# Minibinder design against YlbF

The starting design was an 89-residue helical minibinder, modelled against a helical face of the cell fate regulator YlbF (YheA/YmcA/DUF963 family) from Eubacteriales. Nothing was tested at the bench: all structures and effects on binding are a model's predictions.

Target sequence: MAKIDAALDLCVELGKILSETEEFQKMKEAEANLLHGEEARALVEGLQALQMEIQKKKLAGLQLTEEDKKRMQETEAKALANPLVKASFEAHEKFQGVMSLVSTKIREGINSNSQQMPTDEEEEEDLN

Starting design: MSEESRLRVRMLFFLRSEGFAIQLFADILSALDVSEEEREKYVEEFMEVTKKRLRSEFSEIDEEDLELMMSRVREMIERMLEEFRREEQ

In silico complex, binder last:
């Protein structure tokens, strides 16, 4: 029974619990509502198309112009004015906050074992 | 009913959802005491896993779209690593 196998099992269980959170379920509900809205879909499709156009420019080594930045801002603002799009983006942001907390706790666990595995001759000097 | 329209929206949802994994990956990678060369290897391994997931979820994705999405993913990783480096101080 390898320690990595136990850690992977814990990840699966974590994923199951995360999928049951209110934040995750609201995020999936908001995505479904957006997909039901013809106008909301068109706005998000337009935003994604612009983002990919910009990414293509970056891959070619080109710098973003002020006009590019203005187009991104205007397209995003127009999309976010739609209540289904706004709800979807807000729900994603909330669940990303949940994942940030998860990441913090994993980091705490890693640092806790590092502190205990070495002897106590030196305090935790390089935590972060 | 537009098949292409729904694909584009699903790709956006994928990138936003991938941000969760990227945040976790970048945070943990920032905590590791490894060389820059080893950090690059971890990033490349993450990119390969993400690419496989993209092809699995979007079996009809063409290579141009795949390359653009992977470029976006790499940009997201680099941004998160930079943010965590600034917070180290």
């Amino acid at each position: 029974m390898a320690k990595i196998d136990a850690a992977l099992d814990l990840c699966v269980e974590l994923g199951k619990i995360l999928s049951e959170t209110e934040e995750f379920q609201k995020m999936k509900e908001a995505e479904a509502n957006l997909l039901h809205g013809e106008e909301a879909r068109a706005l998000v499709e337009g935003l994604q198309a612009l983002q990919m156009e910009i990414q293509k420019k970056k891959l070619a080594g080109l710098q973003l112009t002020e006009e590019d930045k203005k187009r991104m801002q205007e397209t995003e603002a127009k999309a976010l004015a739609n209540p289904l799009v706004k709800a979807s983006f807000e729900a994603h942001e909330k669940f990303q906050g949940v994942m940030s907390l998860v990441s913090t706790k994993i980091r705490e666990g890693i640092n806790s074992n590092s502190q205990q595995m070495p002897t106590d001759e030196e305090e935790e000097e390089d935590l972060n | 009913m537009s098949e292409e329209s729904r694909l584009r929206v699903r790709m956006l949802f994928f990138l936003r959802s991938e941000g969760f994994a990227i945040q976790l990956f970048a945070d943990i990678l920032s905590a590791l005491d490894v060389s820059e060369e080893e950090r690059e290897k971890y990033v490349e391994e993450f990119m390969e896993v993400t690419k496989k997931r993209l092809r699995s979820e979007f079996s009809e994705i063409d290579e141009e779209d795949l390359e653009l999405m992977m470029s976006r993913v790499r940009e997201m990783i680099e941004r998160m690593l930079e943010e965590f480096r600034r917070e180290e101080q």

The binder's first helix ran from target R41 and E45, past target M27 and F95, to target R107. Its third helix lay against target M52, Q55 and L59, forming salt bridges with target K56 and K58. All substitutions below are in the binder.

## 1. S2D + D27S + R72M

S2D + D27S + R72M was predicted to bind more tightly than the starting design. R72 had sat near the like-charged target K58, whereas M72 nestled against target Q51, M52 and Q55, plausibly relieving repulsion. S27 traded the aspartate's salt bridge with target R107 for a backbone hydrogen bond, and position 2 made no lasting contact. The three substitutions shared the credit, and this design became the current lead.

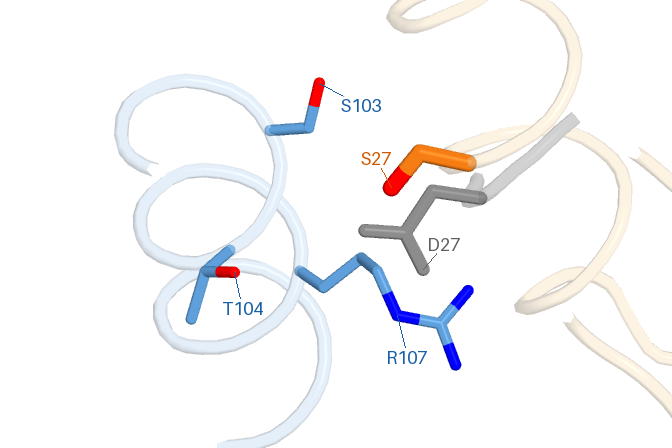
D27S beside target S103, T104 and R107, with the old side chain gray, the new one orange and target residues blue. Throughout, dashed lines are the polar contacts of just the one model drawn; the text counts only contacts that most of the models share.

## 2. R8A

R8A was expected to enhance affinity. Alanine kept the contact with target E45 but gave up the arginine's hydrogen bond to target Q48, while binder S5 gained one to target R41. Removing a long side chain may have let the helix settle more favorably. R8A was carried forward.

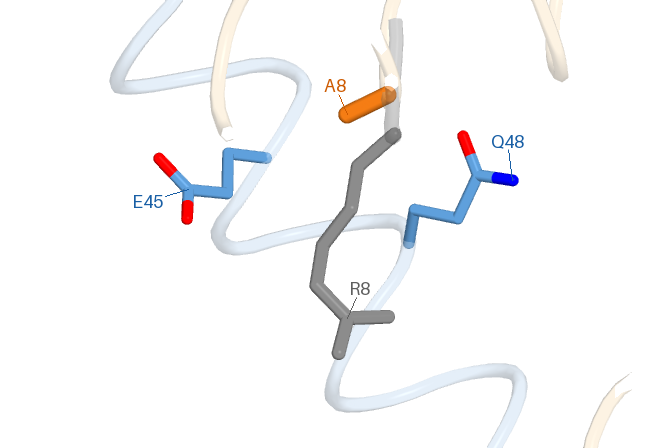
R8A with target E45 and Q48.

## 3. F13Y + R16L + M72R

F13Y + R16L + M72R was predicted to diminish binding. Y13 gained a hydrogen bond to target S88, while L16 lost the one arginine had made there. Restoring R72 removed that position's contacts with target M52 and Q55, a plausible but unisolated cause. The current lead stood.

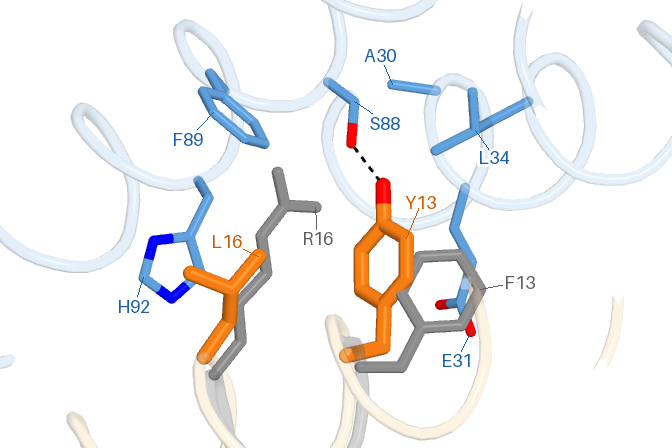
F13Y and R16L near target E31, L34, S88 and H92.

## 4. R6N + R16S + L68E

R6N + R16S + L68E was expected to be a much weaker binder and was dropped. L68 had rested among target M52, Q55, K56 and L59. Glutamate lost L59 and placed a charge against the methionine, which was probably costly. S16 also lost target S88, N6 only grazed target L35 and R41, and binder S5 let go of target R41 and E45, so the blame could not be divided.

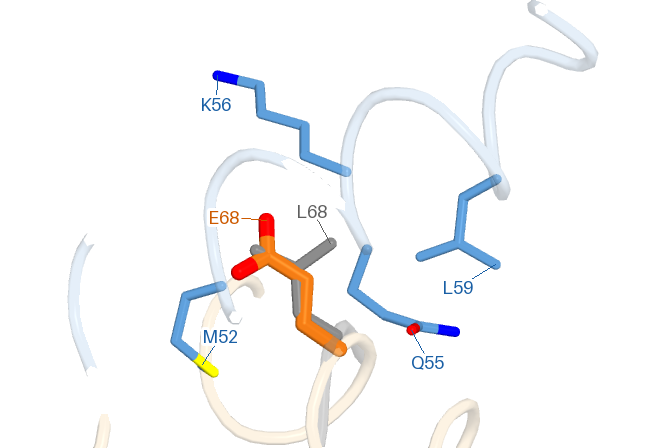
L68E among target M52, Q55, K56 and L59.

## 5. F13L + E18A + Q23Y

F13L + E18A + Q23Y left predicted affinity about the same. The smaller L13 kept target E31 but lost L34. Y23 hydrogen-bonded to target S100 where glutamine had used S103, and position 18 stayed clear of the target. None was retained.

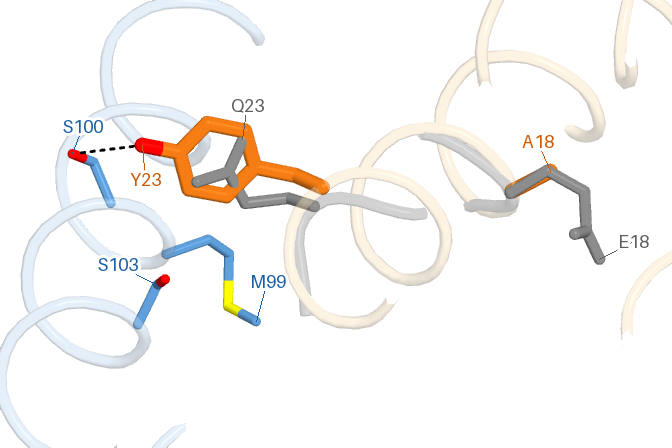
Q23Y and E18A, with target M99, S100 and S103.

## 6. F13I + M69I + M72F

F13I + M69I + M72F was predicted to bind about as tightly as the current lead, which stayed. I13 lost target L34, I69 preserved the contact with target M52, and F72 kept Q55 but lost Q51 and M52. New contacts elsewhere, including a salt bridge from binder R16 to target E31, may have compensated.

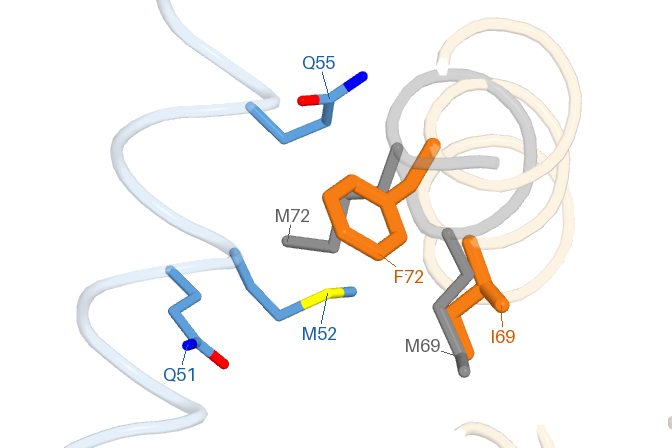
M72F and M69I near target Q51, M52 and Q55.

## 7. L12T

L12T was expected to make little difference to affinity and was set aside. Leucine had leaned on target V44, while threonine merely brushed V44 and Q48. The leucine contact apparently contributed little.

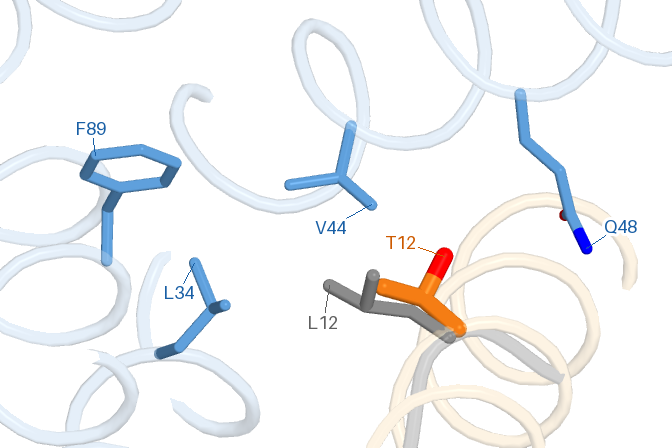
L12T with target L34, V44, Q48 and F89.

## 8. L12R + F13V + E75N

L12R + F13V + E75N was predicted to bind more weakly. R12 reached beyond target V44 to L47 and Q48 and hydrogen-bonded to Q51. However, V13 lost target L34, and N75 kept the hydrogen bond to target Q55 but not the salt bridge to K58. Losing that pair or crowding arginine against nonpolar residues could explain the decline. The design was discarded.

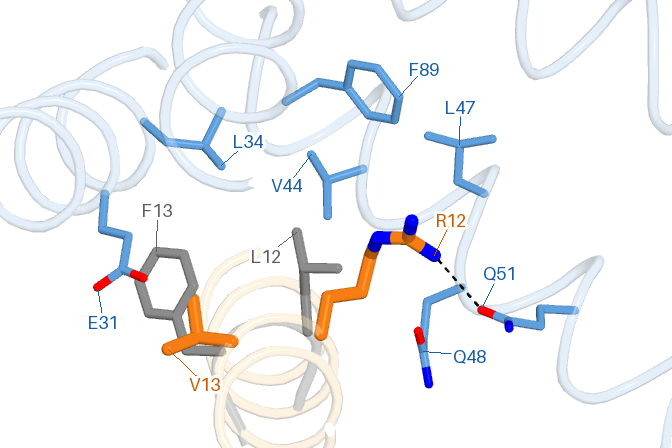
L12R and F13V near target E31, L34, V44, L47, Q48 and Q51.

## 9. R6I + L12T + R16Q + S17H

R6I + L12T + R16Q + S17H was predicted to boost binding. I6 stayed against target R41 without the arginine's like charge, and H17 hydrogen-bonded to target E31, where serine had made no lasting contact. T12 still touched target V44, and Q16 kept target H92 but lost S88. Since L12T alone had been neutral, charge relief and the new hydrogen bond were plausible contributors, though neither was isolated. This became the current lead.

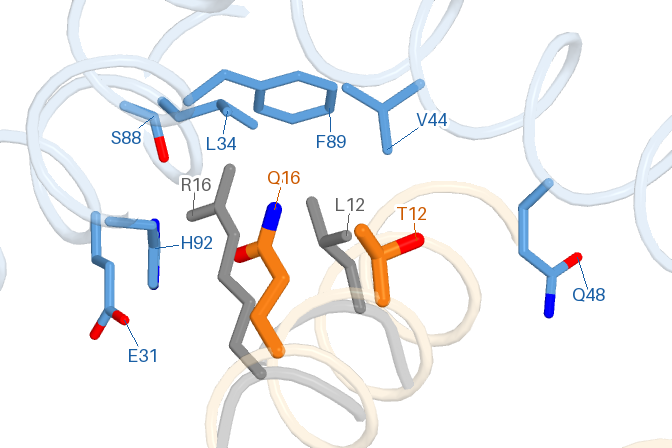
R16Q and L12T near target V44, S88, F89 and H92.

## 10. F13L + Q23Y + S30V

F13L + Q23Y + S30V was expected to be a comparable binder and was not kept. L13 lost target L34 and L35, and V30 lost the serine's hydrogen bond to target R107. Y23 spread across target Q96, S100 and S103, perhaps offsetting those losses.

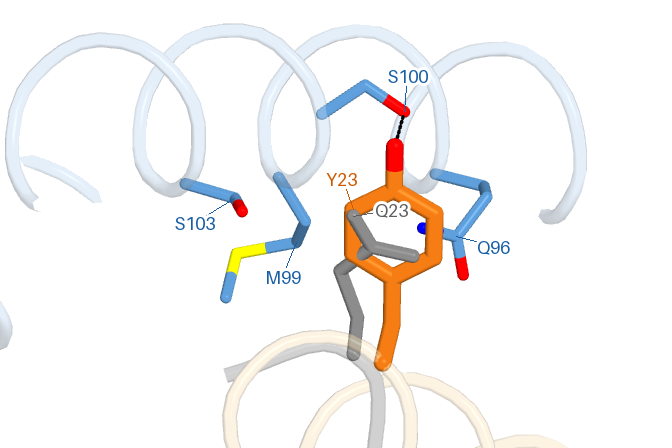
Q23Y against target Q96, M99, S100 and S103.

## 11. G19K + Q23Y + M70I

G19K + Q23Y + M70I was predicted to leave binding essentially unchanged. Like glycine, K19 only skimmed target Q96, and position 70 remained outside the interface. Y23 lay on target S100 and S103 without the glutamine's hydrogen bond, suggesting that bond was replaceable. The current lead remained.

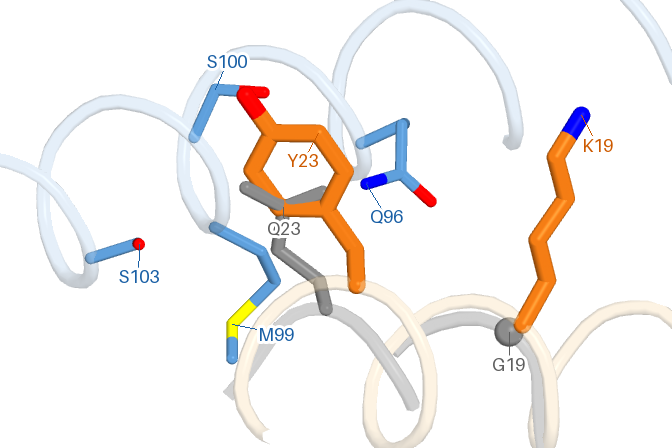
Q23Y and G19K near target Q96, S100 and S103.

## 12. F13L + G19K + Q23Y

F13L + G19K + Q23Y was expected to match the current lead in affinity and did not replace it. L13 again lost target L34 and L35, K19 stayed marginal, and Y23 touched target Q96 and hydrogen-bonded to S100. Tyrosine seemed tolerated on this polar patch without offering a clear advantage.

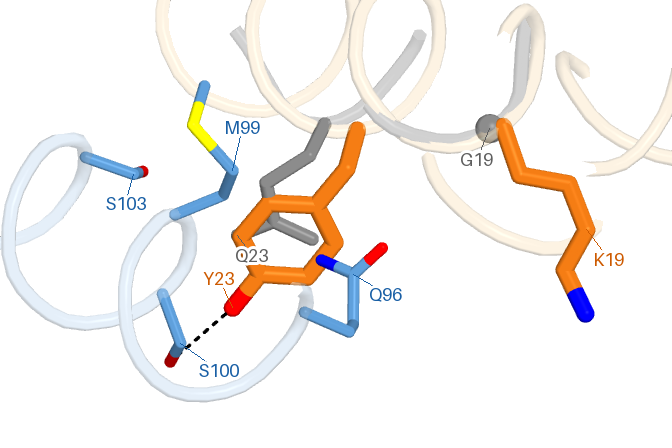
Q23Y and G19K with target Q96, M99, S100 and S103.

## 13. Q16M + A31M + S71A + M72Q

Q16M + A31M + S71A + M72Q was predicted to bind about equally well and was not adopted. M16 added contact with target F89, and M31 with target I110. Meanwhile, A71 lost the hydrogen bond to target Q55, and Q72 lost target Q51 and M52. Gains on the first helix may have balanced losses on the third.

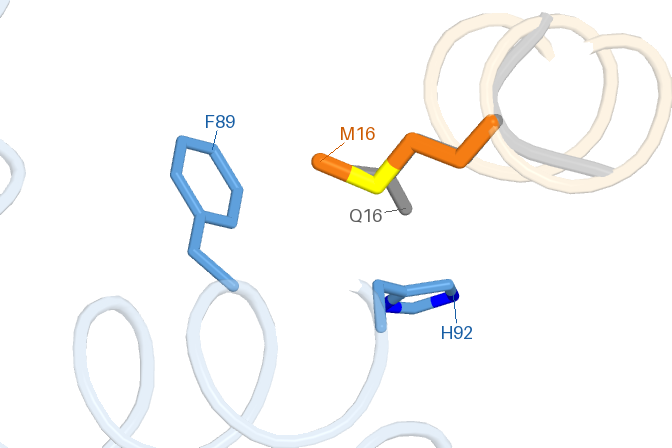
Q16M beside target F89 and H92.

## 14. F20H + S30V + E88A

F20H + S30V + E88A was expected to neither enhance nor reduce affinity appreciably. Histidine occupied the phenylalanine's site among target M27, H92, F95, Q96 and M99, adding hydrogen bonds to H92 and Q96. The partly polar site appeared to accept either ring. V30 again lost target R107, and binder position 88 made no lasting contact. Nothing was carried forward.

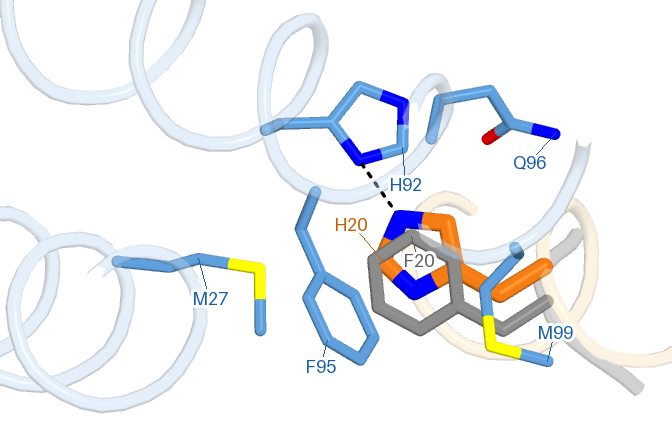
F20H among target M27, H92, F95, Q96 and M99.

## 15. E45K

E45K had no appreciable effect on predicted binding. Binder position 45, on the second helix, did not engage the target with either charge. Glutamate was kept.

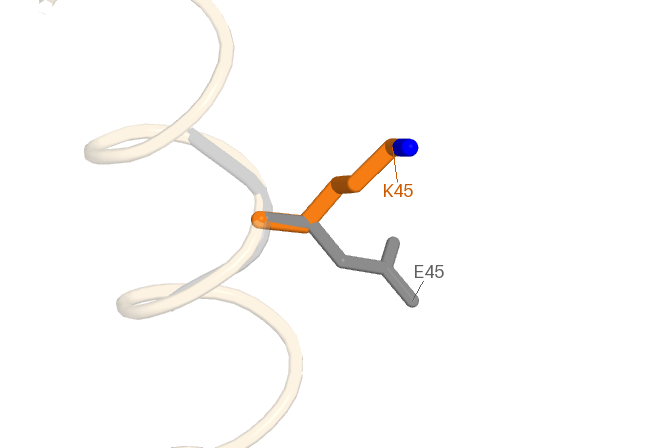
E45K, with no target residue near enough to draw.

## 16. D65W + S71H + M72N

D65W + S71H + M72N was expected to reduce affinity and was rejected. W65 added target Q48 to its contact with M52, but H71 lost the serine's hydrogen bond to target Q55. N72 lost target Q51 and M52 and scarcely reached Q55. Design 13 had tolerated similar losses, so the added bulk at 65 or 71 may also have mattered.

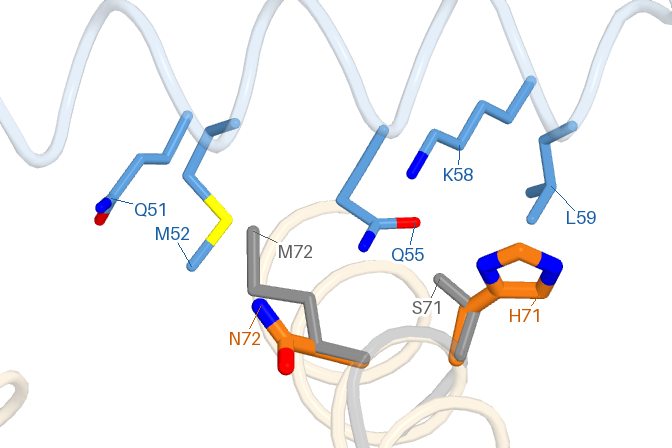
S71H and M72N near target Q51, M52, Q55, K58 and L59.

## The resulting binder

Design 9 was the best overall, carrying S2D, R6I, R8A, L12T, R16Q, S17H, D27S and R72M. It was predicted to bind far more tightly than the starting design, with a confidently modelled interface in which binder D2 formed a salt bridge with target R41.

Final sequence: MDEESILAVRMTFFLQHEGFAIQLFASILSALDVSEEEREKYVEEFMEVTKKRLRSEFSEIDEEDLELMMSMVREMIERMLEEFRREEQ

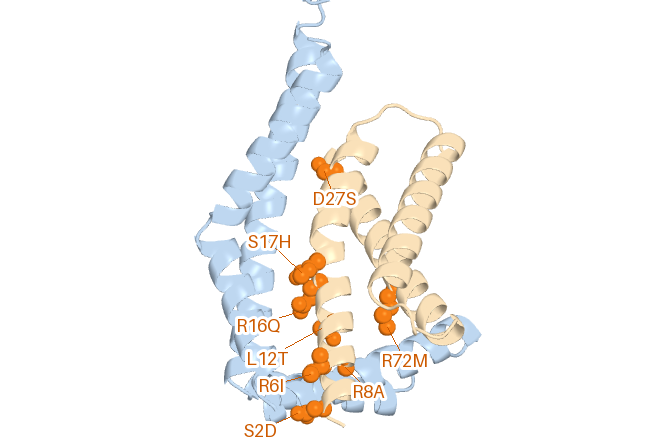
The final complex, with the target pale blue, the binder pale orange and side chains that differ from the start as orange spheres.

## What the predictions favor

On the binder's first helix, the predictions favored a small residue at 8, an uncharged one at 6 beside target R41, and a hydrogen-bonding partner for target E31 at 17. V9 and F13 covered the patch around target L34, although leucine and isoleucine were tolerated at 13. A ring at 20, either phenylalanine or histidine, filled the site by target F95, with nonpolar L24 and I28 contacting target M99 and I106.

On the third helix, they favored nonpolar L68 and M72 against target M52, flanked by acidic E64 and E75 pairing with target K56 and K58. Phenylalanine and glutamine were also tolerated at 72.

The predictions argued against positive charge near target R41 or K58, glutamate at 68, arginine at 12, and added bulk at 65 and 71. These cautions are inferences from combined substitutions, and R8A was the only predicted gain shown in isolation.